The target was a bacterial FlgD/Vpr Ig-like domain-containing protein.

Target sequence: MHQNYPNPFNPSTEIRFEIPTARDVQLRIYNQLGQTVRTLVDNRMKAGTYALEWDGQDQMGRSVASGVYFYNLEAGDFNQIRKMTLVK

Starting nanobody, numbered sequentially like the target: EVQLVESGGGLVQPGGSLRLSCAASGFTFSNYLMSWVRQAPGKGLEWVSYIFPDGDTTNYADSVKGRFTISRDNSKNTLYLQMNSLRAEDTASYYCARGFGPYSPFAVWGQGTLVTVSS

Predicted structure:
Amino acid sequence: MHQNYPNPFNPSTEIRFEIPTARDVQLRIYNQLGQTVRTLVDNRMKAGTYALEWDGQDQMGRSVASGVYFYNLEAGDFNQIRKMTLVK
Amino acid sequence: EVQLVESGGGLVQPGGSLRLSCAASGFTFSNYLMSWVRQAPGKGLEWVSYIFPDGDTTNYADSVKGRFTISRDNSKNTLYLQMNSLRAEDTASYYCARGFGPYSPFAVWGQGTLVTVSS
Repeated sequence: MHQNYPNPFNPSTEIRFEIPTARDVQLRIYNQLGQTVRTLVDNRMKAGTYALEWDGQDQMGRSVASGVYFYNLEAGDFNQIRKMTLVK
Repeated sequence: EVQLVESGGGLVQPGGSLRLSCAASGFTFSNYLMSWVRQAPGKGLEWVSYIFPDGDTTNYADSVKGRFTISRDNSKNTLYLQMNSLRAEDTASYYCARGFGPYSPFAVWGQGTLVTVSS
């Protein structure tokens, strides 16, 4: 999984990742307290290269505050967490 | 099989120190954010701290900030919690967790180690 671009971002950023073989994939966004803000992916995905946008909104469609957020990709036994900065 | 085994708990006087350890096995420890969570007798779970895979980003609950230090040794698959200036309210079972702890539905937990702070 790649670093998001742009970073810092306002209000949208892109997260790119590769899935080498079909597997269950989860991509979640967390705040600095570790609370889930948004789930971008929670489904089985085919092998491929993906790019997903986060628009700076929580799961209920509300805009989140400026600050540091974390995004975590889980895909089978693969796990990676990265940081991103929203500057409004 | 994913396993997390806590140790280092015990009885300590107020103002004392303890160092907890968590031995991890069955997964690539260096890829995961790790947390400490505690449960005081008769109370719910309280998040204590987390640490990023590379050890450079940490965060703490306000109740322990400045007194507790989370760390990890990825070469030993071990998570640590240094607890200084212990108080009676720190009395709890302390759990190691893979992931954000009580905020993650997929967190994996250890069995806990009991810390008792008492005169």

All structures and outcomes here were computed predictions, not measurements.

## Step 1: positions 52 and 100

The first variant changed the binder's F to N at position 52 and F to T at position 100, and its predicted binding was far weaker than that of its parent, the starting design. Both rings had rested against the target's F70 and I81, with F52 also reaching target K83 and F100 reaching target Y30 and G34. The variant could not be placed reliably, probably because small polar side chains covered this largely hydrophobic patch poorly.

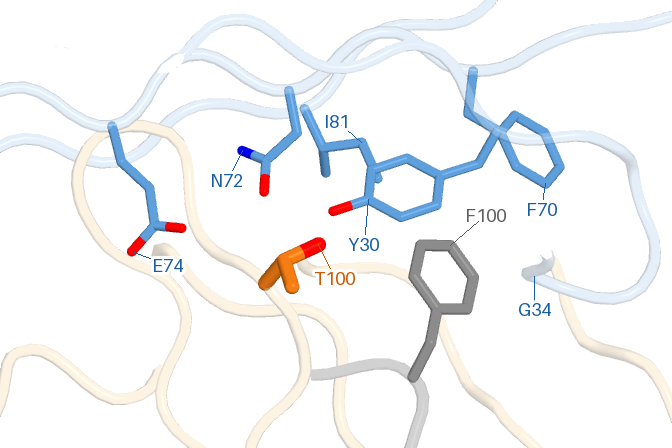
F to T at position 100, overlaid on the parent's pose near target Y30, F70 and I81, with the old side chain gray, the new one orange and target residues blue. These views use one predicted model apiece and draw its polar contacts as dashes; the text follows the consensus of the predictions, so the two can differ.

## Step 2: positions 31 and 50

For N to S at position 31 with Y to F at position 50, predicted binding was sharply down. The binder's N31 had made a backbone hydrogen bond to target N79, and Y50 had hydrogen-bonded to the backbone of target Q32. No dependable pose emerged. Phenylalanine's missing hydroxyl was a plausible cause, though neither substitution was tried alone.

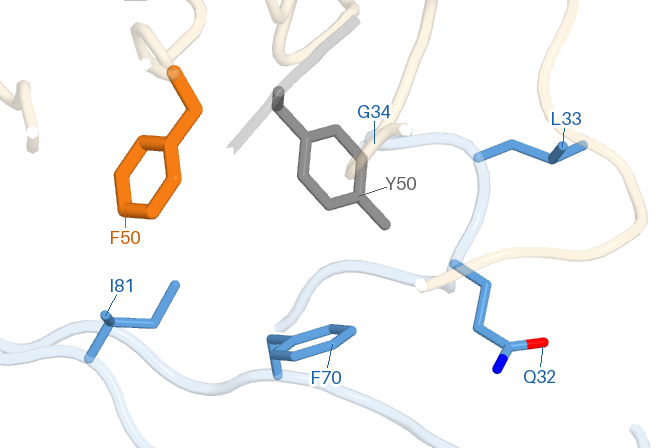
Y to F at position 50, beside target Q32, L33 and G34.

## Step 3: positions 100 and 106

Changing F to I at position 100 and F to V at position 106 greatly destabilized the modelled complex. The binder lost its ring on the hydrophobic patch and another that had lain against target Q26 and R28, and its placement became uncertain. Both replacements were hydrophobic, suggesting that size or shape mattered too.

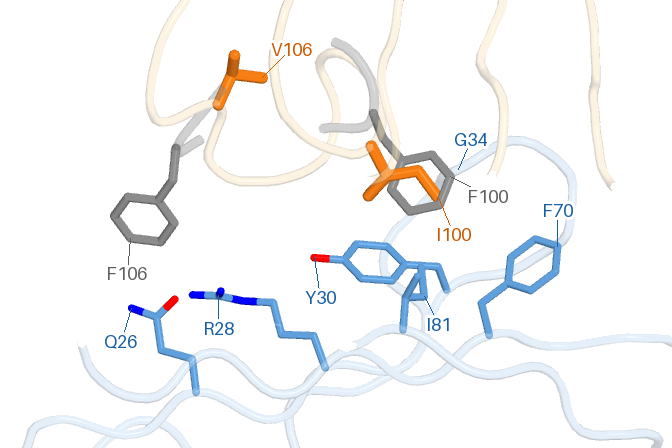
F to I at position 100 and F to V at position 106, with target Q26, R28, Y30 and F70.

## Step 4: positions 32 and 57

With Y to R at position 32 and T to I at position 57, predicted binding was stronger than the parent's. Like the tyrosine, R32 lay against target N79, but its positive charge added a salt bridge to target E74. I57 traded threonine's hydrogen bond to target K83 for a nonpolar contact with target F70, while still touching K83.

These gains apparently outweighed losses elsewhere, including the salt bridge from binder D56 to target K83. The variant became the parent.

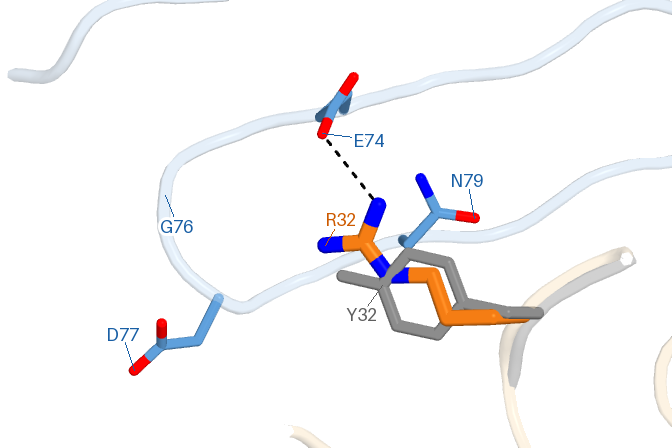
Y to R at position 32, near target E74 and N79.

## Step 5: positions 50 and 53

The prediction for Y to R at position 50 and P to V at position 53 was a steep drop in binding. Y50 had touched target Q32 and F70 alongside its hydrogen bond, and P53 had sat against target I81. With no trustworthy pose, the cause was unclear, but a flexible, charged arginine may have replaced the ring badly, or losing proline may have loosened the CDR2 loop.

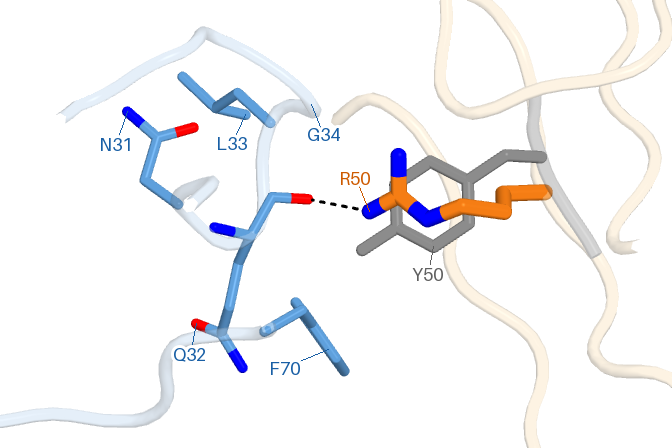
Y to R at position 50, near target Q32 and F70.

## Step 6: positions 28 and 106

Together, T to I at position 28 and F to I at position 106 were predicted to stabilize the complex. T28 had made no consistent contact, and I28 only grazed target D77. F106 had by now only brushed target R28, and I106 was similarly marginal at target Q26 and R28.

These light contacts explained little, although binder N31 gained a hydrogen bond to the backbone of target D77, hinting at an indirect effect. Both substitutions were carried forward.

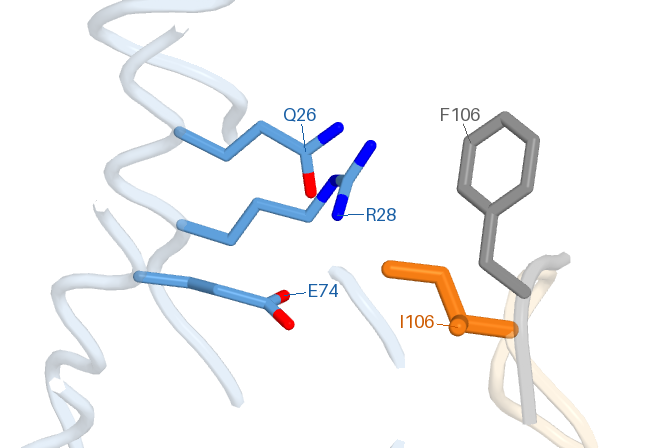
F to I at position 106, with target Q26, R28 and E74.

## Step 7: positions 100 and 103

Next came F to W at position 100 and Y to D at position 103, and computed binding was stronger than the parent's. W100 kept the contacts with target Y30, G34, F70 and I81 and added a hydrogen bond to target N72. Tryptophan's broad ring and NH group seemed suited to a hydrophobic patch with a polar rim. D103 gave up tyrosine's packing against target L33, G34 and Q35 for a hydrogen bond to target T36.

Binder R32 also gained a hydrogen bond to the backbone of target G76. Neither substitution could be credited alone, and both entered the new parent.

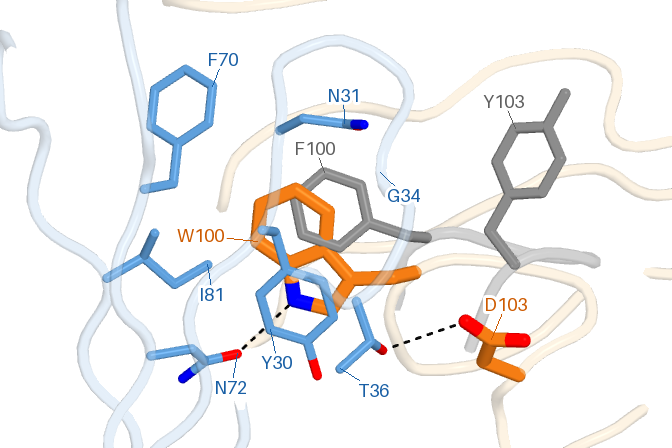
F to W at position 100 and Y to D at position 103, with target Y30, T36, F70 and N72.

## Step 8: positions 32 and 103

For two reversions, R to Y at position 32 and D to Y at position 103, predicted binding was far down. Y32 still touched target N79 but lost the salt bridge to E74 and the hydrogen bonds to G76 and N79. Y103 regained contact with target G34 and Q35 and made a backbone hydrogen bond to T36, which apparently did not compensate.

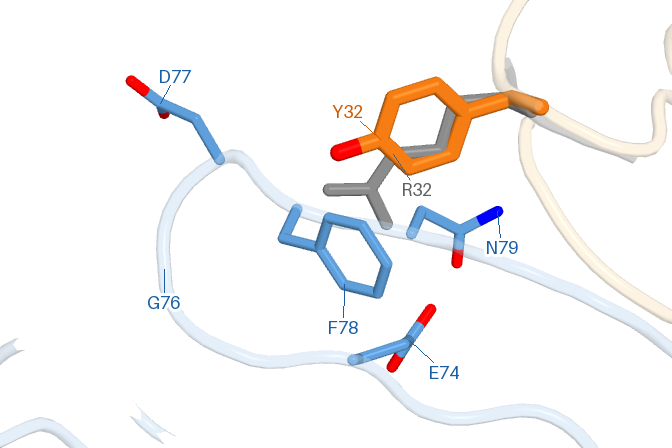
R to Y at position 32, with target E74, G76 and N79.

## Step 9: positions 32 and 100

Substituting R to L at position 32 and W to M at position 100 strongly destabilized the predicted complex. No reliable pose remained to inspect. Leucine could not supply arginine's charge for target E74, and methionine lacked tryptophan's flat ring and its hydrogen-bond donor for target N72, so either loss could have contributed.

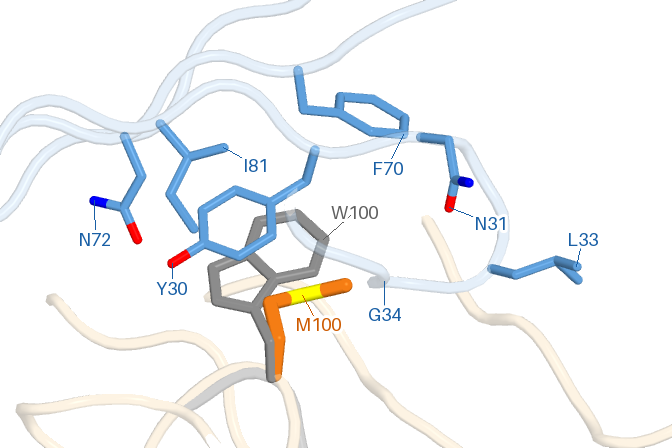
W to M at position 100, overlaid on the parent's pose near target Y30, F70 and N72.

## Step 10: positions 33 and 59

The variant with L to F at position 33 and N to D at position 59 was expected to bind far more weakly than the parent. The binder's L33 had nestled against target I81, and N59 had hydrogen-bonded to the backbone of target Q32. The new placement was uncertain. Phenylalanine may have crowded the interface, while aspartate could not donate a hydrogen bond as asparagine could.

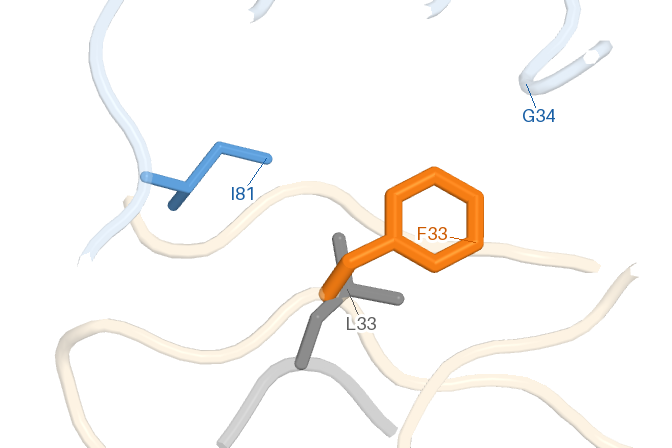
L to F at binder position 33, beside target G34 and I81.

## Step 11: positions 32 and 100

The call for R to F at position 32 and W to F at position 100 was a large fall in predicted binding. F32 still met target N79, and F100 still covered the hydrophobic patch. Missing were arginine's salt bridge and hydrogen bonds, along with tryptophan's bond to target N72, which suggested that packing alone could not replace these polar links.

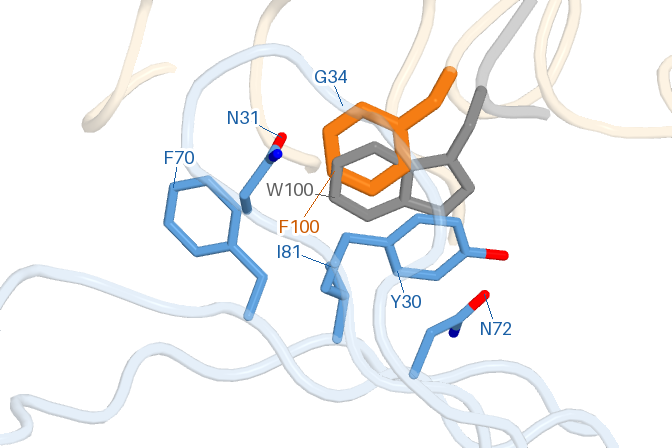
W to F at position 100, among target Y30, F70, N72 and I81.

## Step 12: positions 32 and 50

R to K at position 32, paired with Y to N at position 50, was predicted to destabilize the complex severely. Lysine kept the charge but lacked arginine's forked hydrogen-bonding tip. Asparagine was probably too short to reproduce Y50's contacts with target Q32, L33 and G34. With two substitutions and no credible pose, whether lysine alone would serve remained open.

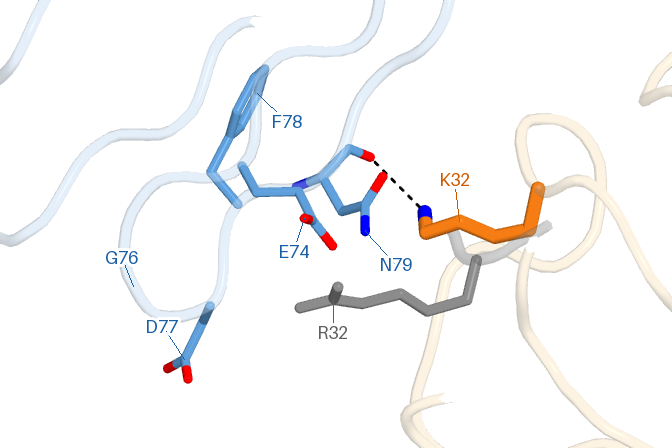
R to K at position 32, near target E74, G76 and N79.

## Step 13: positions 53 and 103

With P to E at position 53 and D to Y at position 103, modelled binding was much weaker than the parent's. Proline had sat against target I81, whereas the charged E53 hardly reached it. Y103 made the same contacts as in step 8, and binder R32 stopped packing against target E74. A poor match between glutamate and a hydrophobic neighbor was one possible explanation, and losing D103 was another.

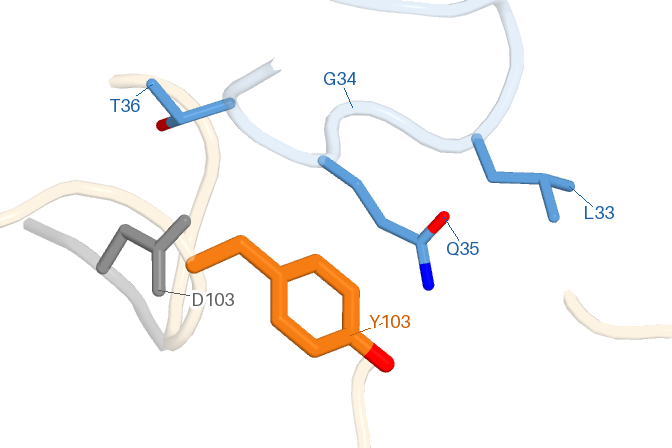
D to Y at position 103, beside target G34, Q35 and T36.

## Step 14: positions 32 and 100

For R to Y at position 32 and W to F at position 100, predicted binding was steeply down. Both starting residues recovered their original packing, but the parent's polar links from these positions to target E74, G76, N79 and N72 disappeared. As in steps 8 and 11, binder N31 also lost its bond to target D77, suggesting that R32 helped position its neighbor.

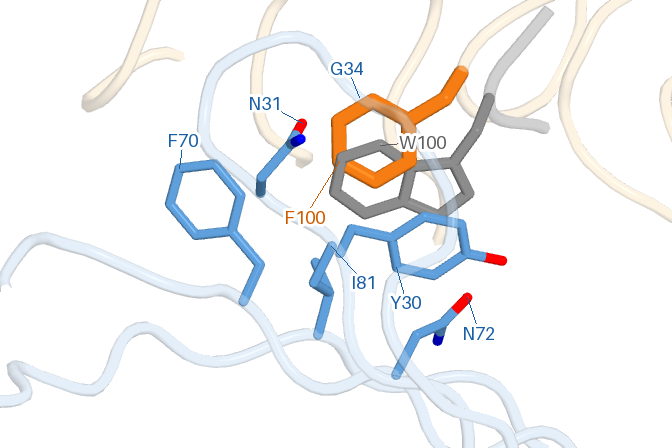
W to F at position 100, with target G34, F70 and N72.

## Step 15: positions 33 and 50

Changing L to F at position 33 and Y to G at position 50 heavily destabilized the computed complex. Glycine removed the whole side chain that had lain along target Q32, L33 and G34, and phenylalanine added bulk where leucine had met target I81. A gap, crowding or both may have resulted, but the pose was too uncertain to tell.

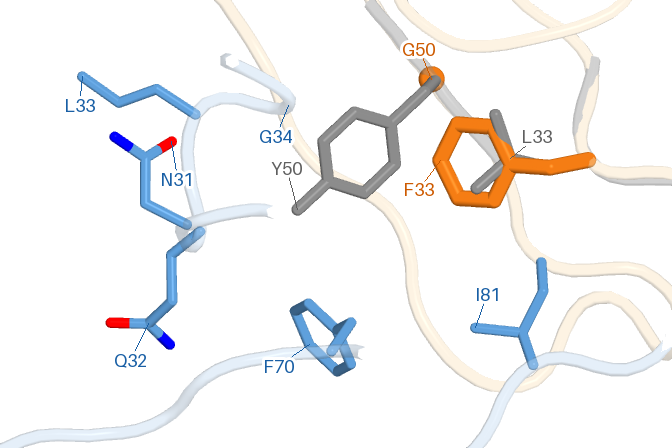
Y to G at position 50 and L to F at position 33, overlaid on the parent's pose near target Q32, G34 and I81.

## Step 16: positions 31 and 103

The variant carrying N to G at position 31 and D to N at position 103 had far weaker predicted binding than the parent. Binder N31's hydrogen bonds to target D77 and N79 gave way to a faint contact with N79. N103 only skimmed target Q35 and T36, without aspartate's hydrogen bond. Binder R32 also lost its bond to target G76, perhaps because glycine loosened CDR1.

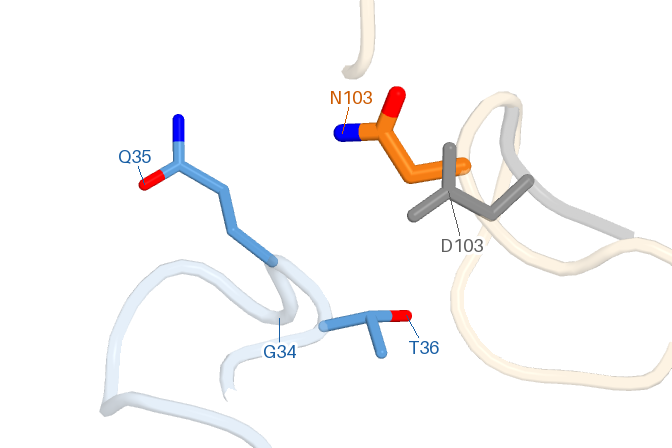
D to N at position 103, near target G34, Q35 and T36.

## What the predictions favored

The best design came from step 7 and was predicted to bind far better than the start. It carried I28, R32, I57, W100, D103 and I106.

Final sequence: EVQLVESGGGLVQPGGSLRLSCAASGFIFSNRLMSWVRQAPGKGLEWVSYIFPDGDITNYADSVKGRFTISRDNSKNTLYLQMNSLRAEDTASYYCARGWGPDSPIAVWGQGTLVTVSS

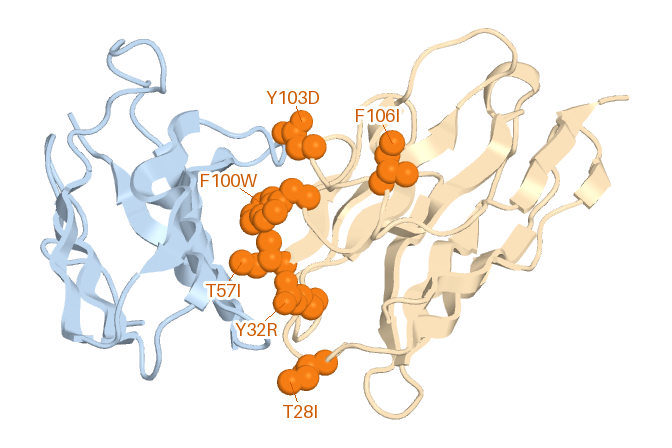
The final complex, with the target pale blue, the binder pale orange and side chains that differ from the start as orange spheres.

The predictions favored hydrophobic cover over the target's Y30, F70 and I81. Binder position 100 did best with a large aromatic that could also hydrogen-bond to target N72, supported by the binder's L33, F52, P53 and I57.

Around that core, they favored specific polar partners. Arginine at position 32 joined binder R98 in pairing with target E74, while asparagine at 31 bonded to target D77 and N79. Tyrosine at 50 and asparagine at 59 held the backbone of target Q32, and aspartate at 103 reached target T36.

Because substitutions came in pairs, each single-position preference remained an inference. Still, the predictions argued against shrinking the aromatics at 52 and 100, replacing Y50, adding bulk at 33 or charge at 53, and putting an uncharged residue at 32.